Client: The site on my target, a DUF1491 domain-containing protein from Methyloligella, features a tryptophan on a helix.

The target sequence is MTRLKSELWVRAYMWRLEGEGVPTVIVRRGNTEAGAIYILINRLDRTVRLFGPAPAGLAEAAGERSFVALFEGRFVPEIDANERLMREAEFDPDLWVVEAEDRAGRHFLEDWLADDAGF

My starting nanobody is QVQLVESGGGLVQAGGSLRLSCAASGFTYPPVQMRWYRQAPGKEREWVAAIIVIINYTYYADSVKGRFTISRDNAKNTVYLQMNSLKPEDTAVYYCNVITIDDDFEEYEYWGQGTQVTVSA

In silico complex, binder last:
């Protein structure tokens, strides 16, 4: 098991974004060990881009934590992303939600995006 | 028990290079972030560079971007600061700083004793 614990990954992500001058907040705290992690990128225009864990088949070859963009990678109204997250939380109450605020919409997830991901 | 030992400081002419090392030992929990700070005479201590060990990510203060490189030895808890194109303004005591996180997710911060870097015009 080379996978970083969820809370440690979340802290590292927030440290990285702080170093880039991008504010972050934990919107929902999940299970510290293995909680699924969702990332909201808020452009401060009432739209967000939502990333969540890659499906197991897509991430299998990497062996590391991997993300895919939901909504085909589009920025969507906040309410649509929040509704999706509510549905995910009903199925998986242990999930994390971390929000980053950046007018340019930068996500800083390049190292963790699934290589052959269907969005 | 926790020990941070900096080395590699010294006197160098402007435009020159130095490599600083920080050997970290005695930790119960492995470092999660390692950083360099510096303090010039009469000034407040300032952050210089960091590596977030657990995701292998580096970042820098604007004043040193492109000139300094932080790195670490993956087999050891040793962090380096390669300092190129040194300027007299880089003259300072350089401090190693380490963050650990325990099983209860509490953060602990440790500091080295510092190593002097002097850059002559």
């Amino acid at each position: 098991m080379t996978r970083l614990k969820s809370e440690l990954w979340v802290r590292a992500y927030m440290w990285r974004l702080e170093g880039e001058g991008v504010p972050t907040v934990i919107v929902r705290r999940g299970n510290t060990e293995a909680g699924a992690i969702y990332i909201l990128i808020n452009r401060l225009d009432r739209t967000v881009r939502l990333f969540g864990p890659a499906p197991a088949g897509l991430a299998e070859a990497a062996g590391e934590r991997s993300f895919v963009a939901l909504f085909e990678g589009r920025f969507v109204p906040e309410i649509d992303a929040n509704e999706r997250l509510m549905r995910e939380a009903e199925f998986d109450p242990d999930l994390w939600v971390v929000e980053a605020e950046d007018r340019a919409g930068r996500h800083f997830l390049e190292d963790w995006l699934a290589d052959d991901a269907g969005f | 028990q926790v020990q941070l030992v900096e080395s590699g400081g010294g006197l160098v002419q402007a435009g020159g290079s130095l490599r600083l090392s920080c050997a970290a030992s005695g930790f119960t929990y492995p470092p999660v972030q390692m950083r360099w700070y510096r303090q010039a005479p009469g000034k407040e201590r300032e952050w210089v560079a960091a590596i977030i060990v657990i995701i292998n990510y580096t970042y820098y203060a604007d004043s040193v971007k492109g000139r300094f490189t932080i790195s670490r030895d993956n087999a050891k808890n040793t962090v380096y600061l390669q300092m190129n194109s040194l300027k007299p303004e880089d003259t300072a005591v350089y401090y190693c700083n380490v963050i650990t996180i325990d099983d209860d997710f509490e953060e602990y911060e440790y500091w080295g004793q510092g190593t002097q870097v002097t850059v002559s015009a």

How do they meet?

Consultant: Every structure and outcome here is a prediction, with no measured affinity behind it. Numbering runs sequentially along each chain, without an antibody scheme. That tryptophan, target W15, touches binder V32 and Q33 in CDR1, I52 in CDR2 and I101 in CDR3. CDR2 also covers target A12 and R16, while CDR3 meets target L8 and R11. Your starting design is the first baseline.

Client: Are I to W at position 52 and F to R at position 105 tolerated without loss of affinity?

Consultant: No, predicted affinity falls sharply. Binder I52 fits against target A12, W15 and R16, and binder F105 against target E7, L8 and T32. The variant has no reliable placement. Tryptophan may crowd the helix, or arginine may substitute poorly for the ring.

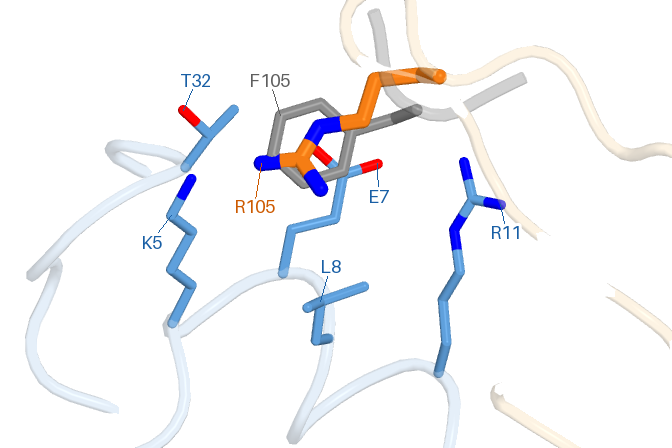
F to R at position 105, overlaid on the baseline pose near target L8 and R11, with the old side chain gray, the new orange and target residues blue. Each close-up shows one of several predicted models, with close polar atoms joined by dashes; some don't hold up in repeat predictions, and the text doesn't count them.

Client: Should I avoid Y to E at position 57 with F to K at position 105?

Consultant: Yes, modelled binding drops steeply. Binder Y57 lies against target R16 and hydrogen-bonds to target E20. With both rings gone, no convincing complex forms. Glutamate could be repelled by target E20, though either replacement might be responsible.

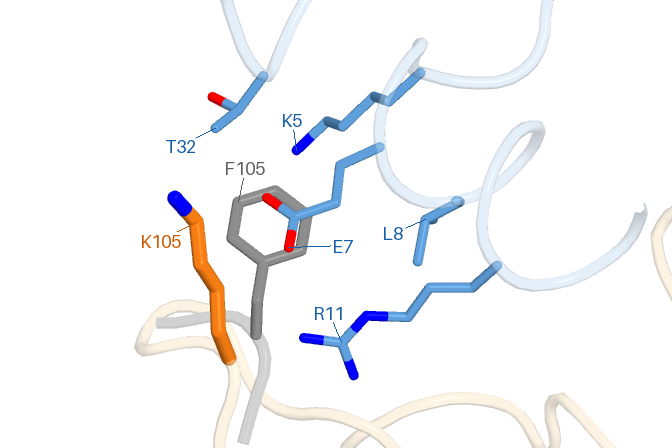
F to K at position 105, overlaid on the baseline pose near target E7, L8 and T32.

Client: Is Q to M at position 33, N to D at position 56 and E to Q at position 109 an improvement?

Consultant: Yes, a predicted improvement, and this variant becomes the baseline. Binder M33 touches target W15 as glutamine does, and its nonpolar side chain plausibly suits the indole better. The other two positions make no lasting target contact before or after, but the credit cannot be divided.

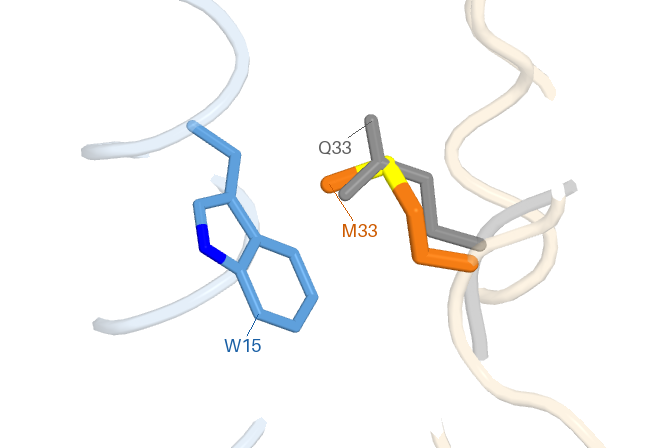
Q to M at position 33, beside target W15.

Client: Does the binder tolerate V to T at position 53 with Y to A at position 57?

Consultant: No, much of the expected affinity is lost, and the binding geometry becomes uncertain. Binder V53 has no stable target contact, whereas alanine removes the ring on target R16 and the hydroxyl bonded to target E20. That uncompensated loss may contribute.

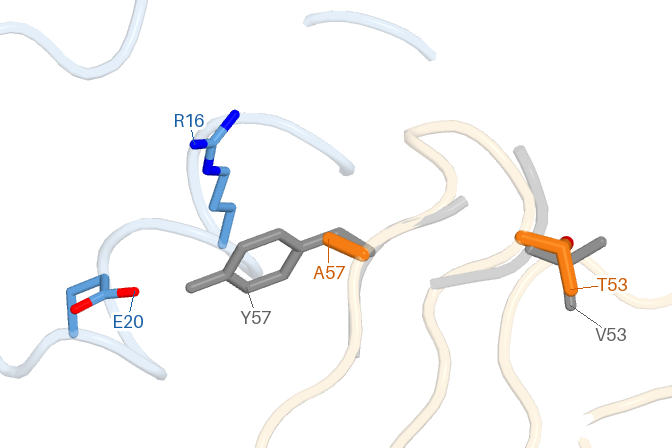
Y to A at position 57 and V to T at position 53, overlaid on the baseline pose near target R16 and E20.

Client: Should Y to D at position 29 with Y to A at position 57 be avoided?

Consultant: Yes, computed binding is far weaker. Binder position 29 stays off the target, and A57 makes no steady contact either. Binder Y59 moves from target G19 to R16, while binder I52 loses target W15 and binder I55 loses target R16. New framework contacts, binder R35 with target E18 and binder W47 with target G19, apparently fail to compensate.

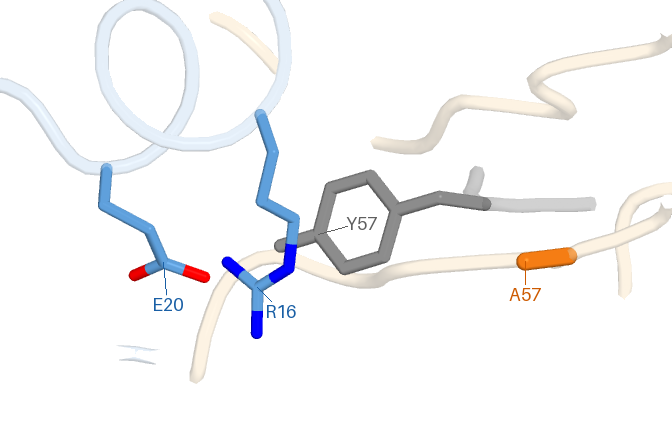
Y to A at position 57, beside target R16 and E20.

Client: Does M to R at position 33 with I to F at position 52 improve binding?

Consultant: No, the prediction is a large regression, with no dependable pose. Binder M33 and I52 both rest on target W15. A charge there may be costly to bury, and a rigid ring may not fit where isoleucine meets target A12.

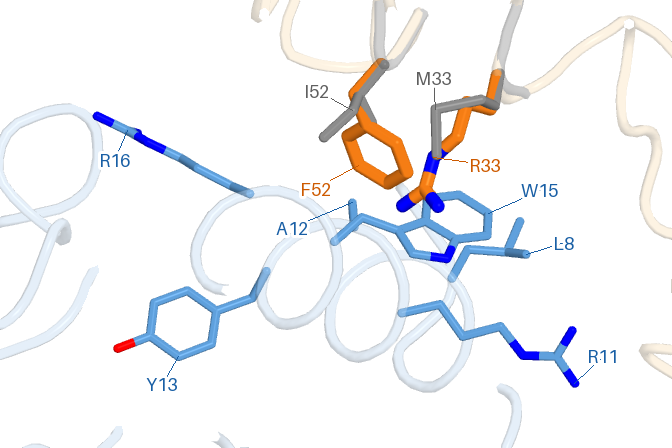
I to F at position 52 and M to R at position 33, overlaid on the baseline pose near target A12, W15 and R16.

Client: Does affinity survive Y to A at position 57, F to L at position 105 and E to V at position 107?

Consultant: No, it is predicted to fall heavily, and the variant finds no clear seat. Besides removing two aromatic rings from the interface, it gives up the salt bridge from binder E107 to target R11, which valine cannot form. Their separate costs are unknown.

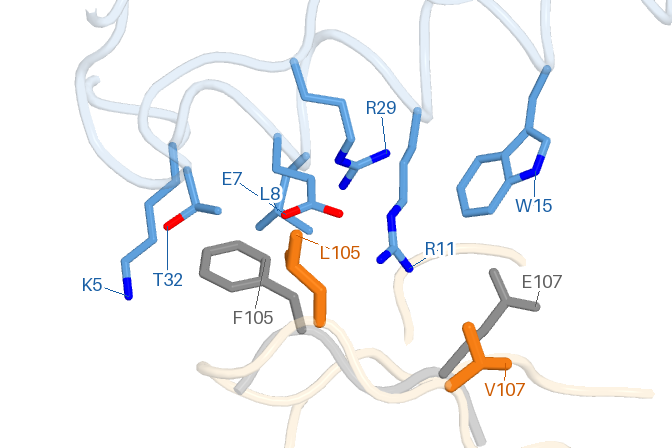
F to L at position 105 and E to V at position 107, overlaid on the baseline pose near target L8 and R11.

Client: Should I steer clear of Y to I at position 57 with F to P at position 105?

Consultant: Yes, expected binding drops greatly, leaving no trustworthy arrangement. In the baseline, binder F105 contacts target K5, E7, L8 and T32, and its backbone hydrogen-bonds to target R11. Proline offers less surface and may bend that backbone, while isoleucine cannot keep tyrosine's bond to target E20.

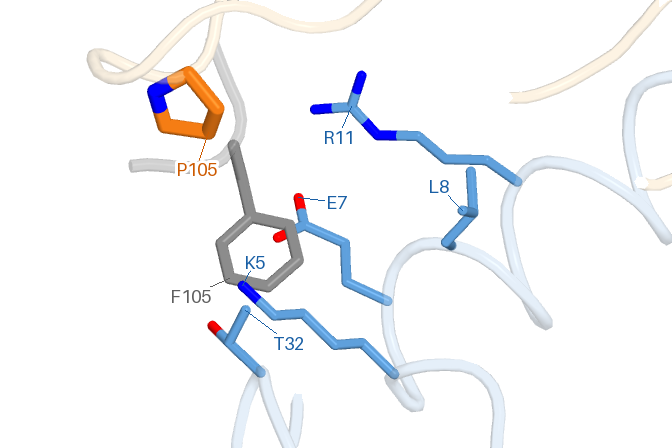
F to P at position 105, near target L8, R11 and T32.

Client: Is the variant with M to T at position 33 and I to E at position 101 better?

Consultant: No, it is modelled as far worse, with its placement unresolved. Binder M33 covers target W15, and binder I101 lies against target L8 and R11. Threonine has less reach, and glutamate probably suits the leucine poorly despite the nearby arginine.

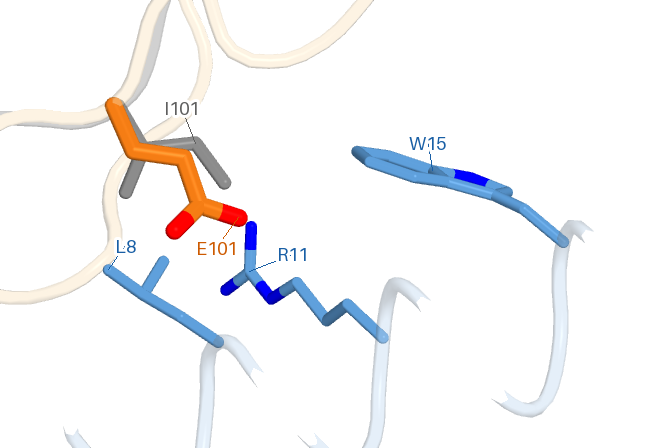
I to E at position 101, overlaid on the baseline pose near target L8, R11 and W15.

Client: Are Y to F at position 57 and I to Q at position 101 tolerated?

Consultant: No, computed affinity is much lower, and no firm pose emerges. Phenylalanine lacks the hydroxyl that bonds to target E20, and glutamine brings a polar amide toward target L8. Even uncharged polarity may be unwelcome there, though the pairing leaves that open.

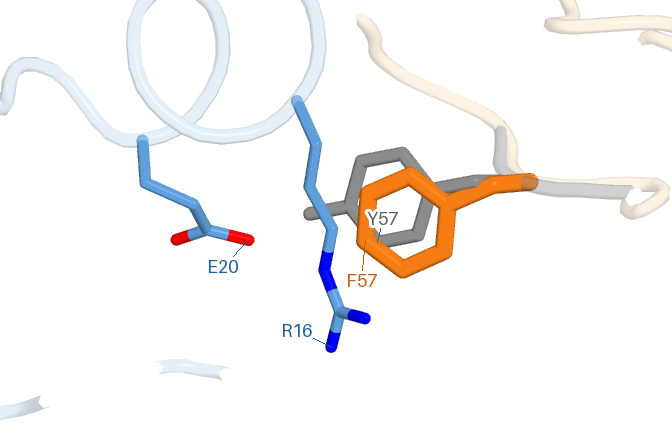
Y to F at position 57, overlaid on the baseline pose near target R16 and E20.

Client: Should Y to A at position 57 with Y to I at position 59 be avoided?

Consultant: No, it boosts predicted binding and becomes the baseline. Binder A57 loses the hydrogen bond but still touches target R16. Where binder Y59 reaches only target G19, I59 meets target R16, G19 and E20, and binder framework residue K65 gains a salt bridge to target E20. Since the earlier alanine variants fare badly, I infer that the small residue works when its neighbours take over this patch.

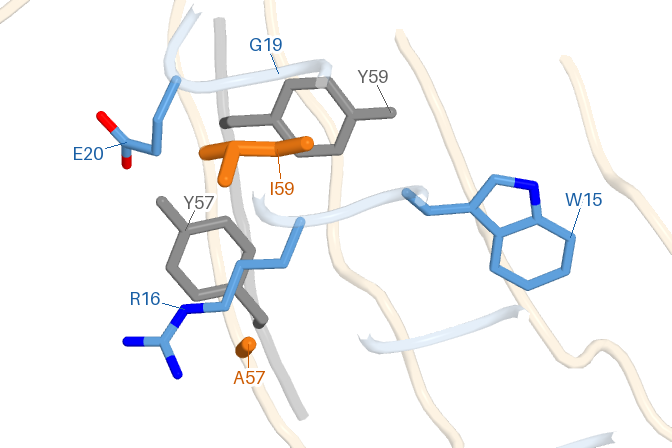
Y to I at position 59 and Y to A at position 57, near target R16, G19 and E20.

Client: Does A to Y at position 57 with F to Y at position 105 represent an improvement?

Consultant: No, a regression in modelled binding. Binder Y57 regains its bond to target E20, and binder Y105 adds one to target E33 while losing target K5. However, binder I59 leaves target R16 and E20, and the binder K65 salt bridge disappears. The restored tyrosine seems to compete with those residues, so extra hydrogen bonds need not mean a net gain.

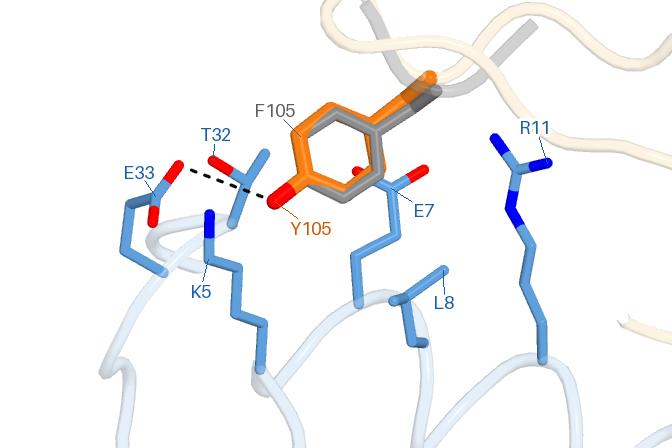
F to Y at position 105, near target L8, T32 and E33.

Client: Can the binder take V to T at position 53 and I to L at position 99 without losing affinity?

Consultant: Yes, and predicted affinity even improves, making this the baseline. Binder I99 only grazes target W15, whereas L99 settles against it, perhaps because leucine branches farther from the backbone. Binder position 53 makes no persistent target contact either way, although an indirect contribution remains possible.

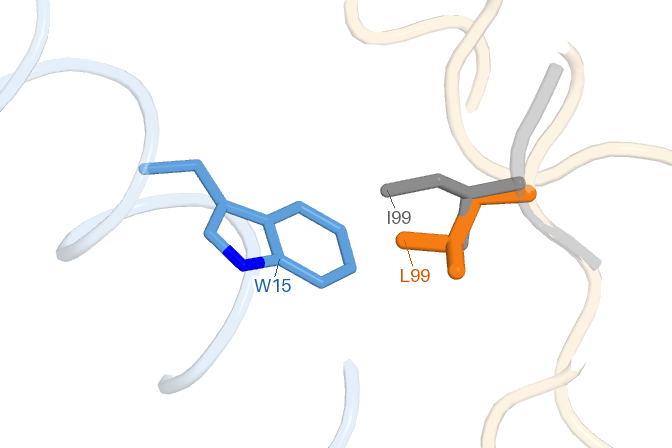
I to L at position 99, beside target W15.

Client: Is I to D at position 54 with A to L at position 57 one to avoid?

Consultant: Yes, computed binding falls a long way, with no credible docked arrangement. Binder I54 sits on target L4, L8 and A12, a nonpolar patch where aspartate would probably shed water without finding a partner. Leucine might also crowd the area around target R16.

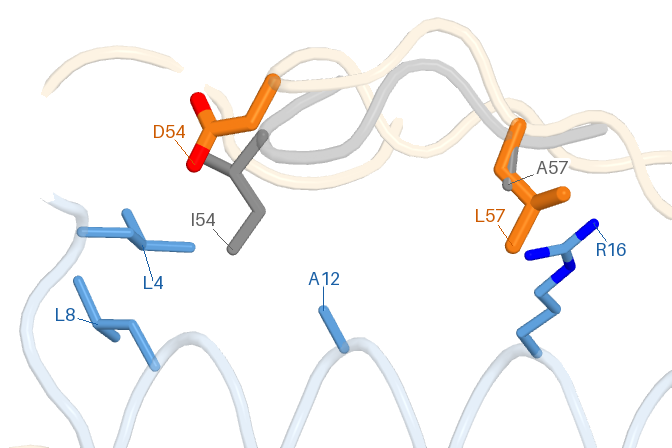
I to D at position 54 and A to L at position 57, overlaid on the baseline pose near target L4, L8, A12 and R16.

Client: Do I to F at position 55, L to V at position 99 and I to F at position 101 improve matters?

Consultant: No, a major predicted regression, with no well-defined complex. Binder I55 contacts target A12 and W112, while binder L99 and I101 both touch target W15. The rings may be too bulky, and valine may fall short of the tryptophan.

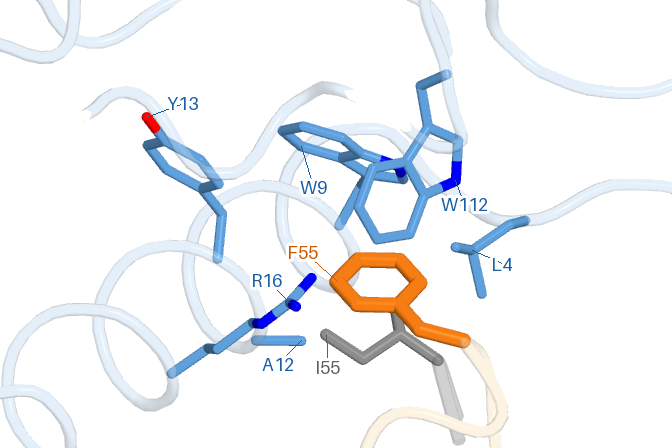
I to F at position 55, near target W9, A12 and W112.

Client: Is I to M at position 55 with I to E at position 101 tolerated?

Consultant: No, expected affinity drops severely, and the pose shifts. Binder M55 adds target W9, Y13 and R16 to its contacts, but binder E101 touches target K5 and L8, giving up R11 and W15. Binder V32 also leaves target W15 as binder R35 and W47 move onto it, and binder I54 trades target L8 for W9. As with the earlier polar replacements at position 101, lost nonpolar packing is a plausible cause.

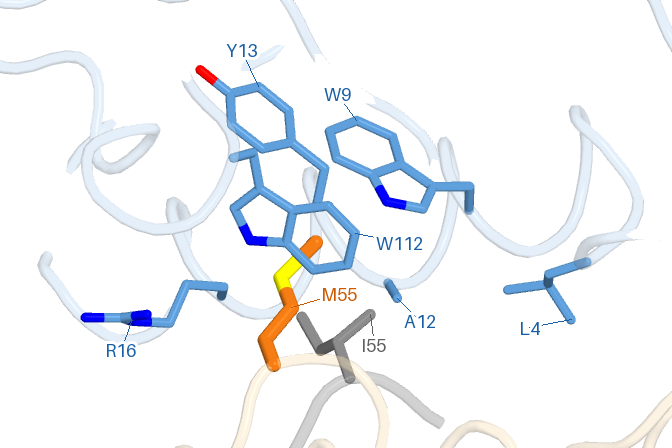
I to M at position 55, near target W9, Y13, R16 and W112.

Client: Which design comes out best, and what does this target want?

Consultant: The best carries M33, T53, D56, A57, I59, L99 and Q109. It has a confidently modelled interface and is predicted to bind far better than the start.

Its sequence is QVQLVESGGGLVQAGGSLRLSCAASGFTYPPVMMRWYRQAPGKEREWVAAIITIIDATIYADSVKGRFTISRDNAKNTVYLQMNSLKPEDTAVYYCNVLTIDDDFEEYQYWGQGTQVTVSA

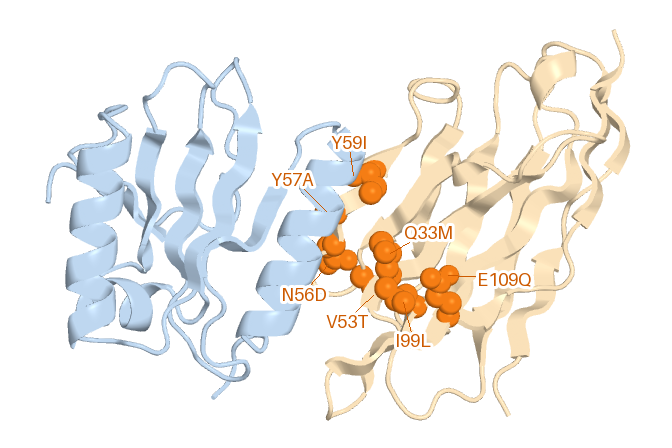
The whole final complex, with the target pale blue, the binder pale orange and side chains that differ from the start as orange spheres.

Consultant: The predictions favor aliphatic side chains around target W15, supplied by binder V32, M33, I52, L99 and I101, with binder I54 and I55 covering the nonpolar surface around target A12. They favor keeping binder F105 against target L8, with its backbone and the acidic binder E107 holding target R11. Near target R16 and E20, they prefer a small residue at binder position 57 paired with isoleucine at 59, alongside the salt bridge from binder K65.

They disfavor variants with aromatic bulk at binder positions 52, 55 or 101, charge at 33, 54 or 105, polarity at 101, or a trimmed 57 without the accompanying change at 59. Every variant combines replacements, so these preferences for individual positions remain inferences.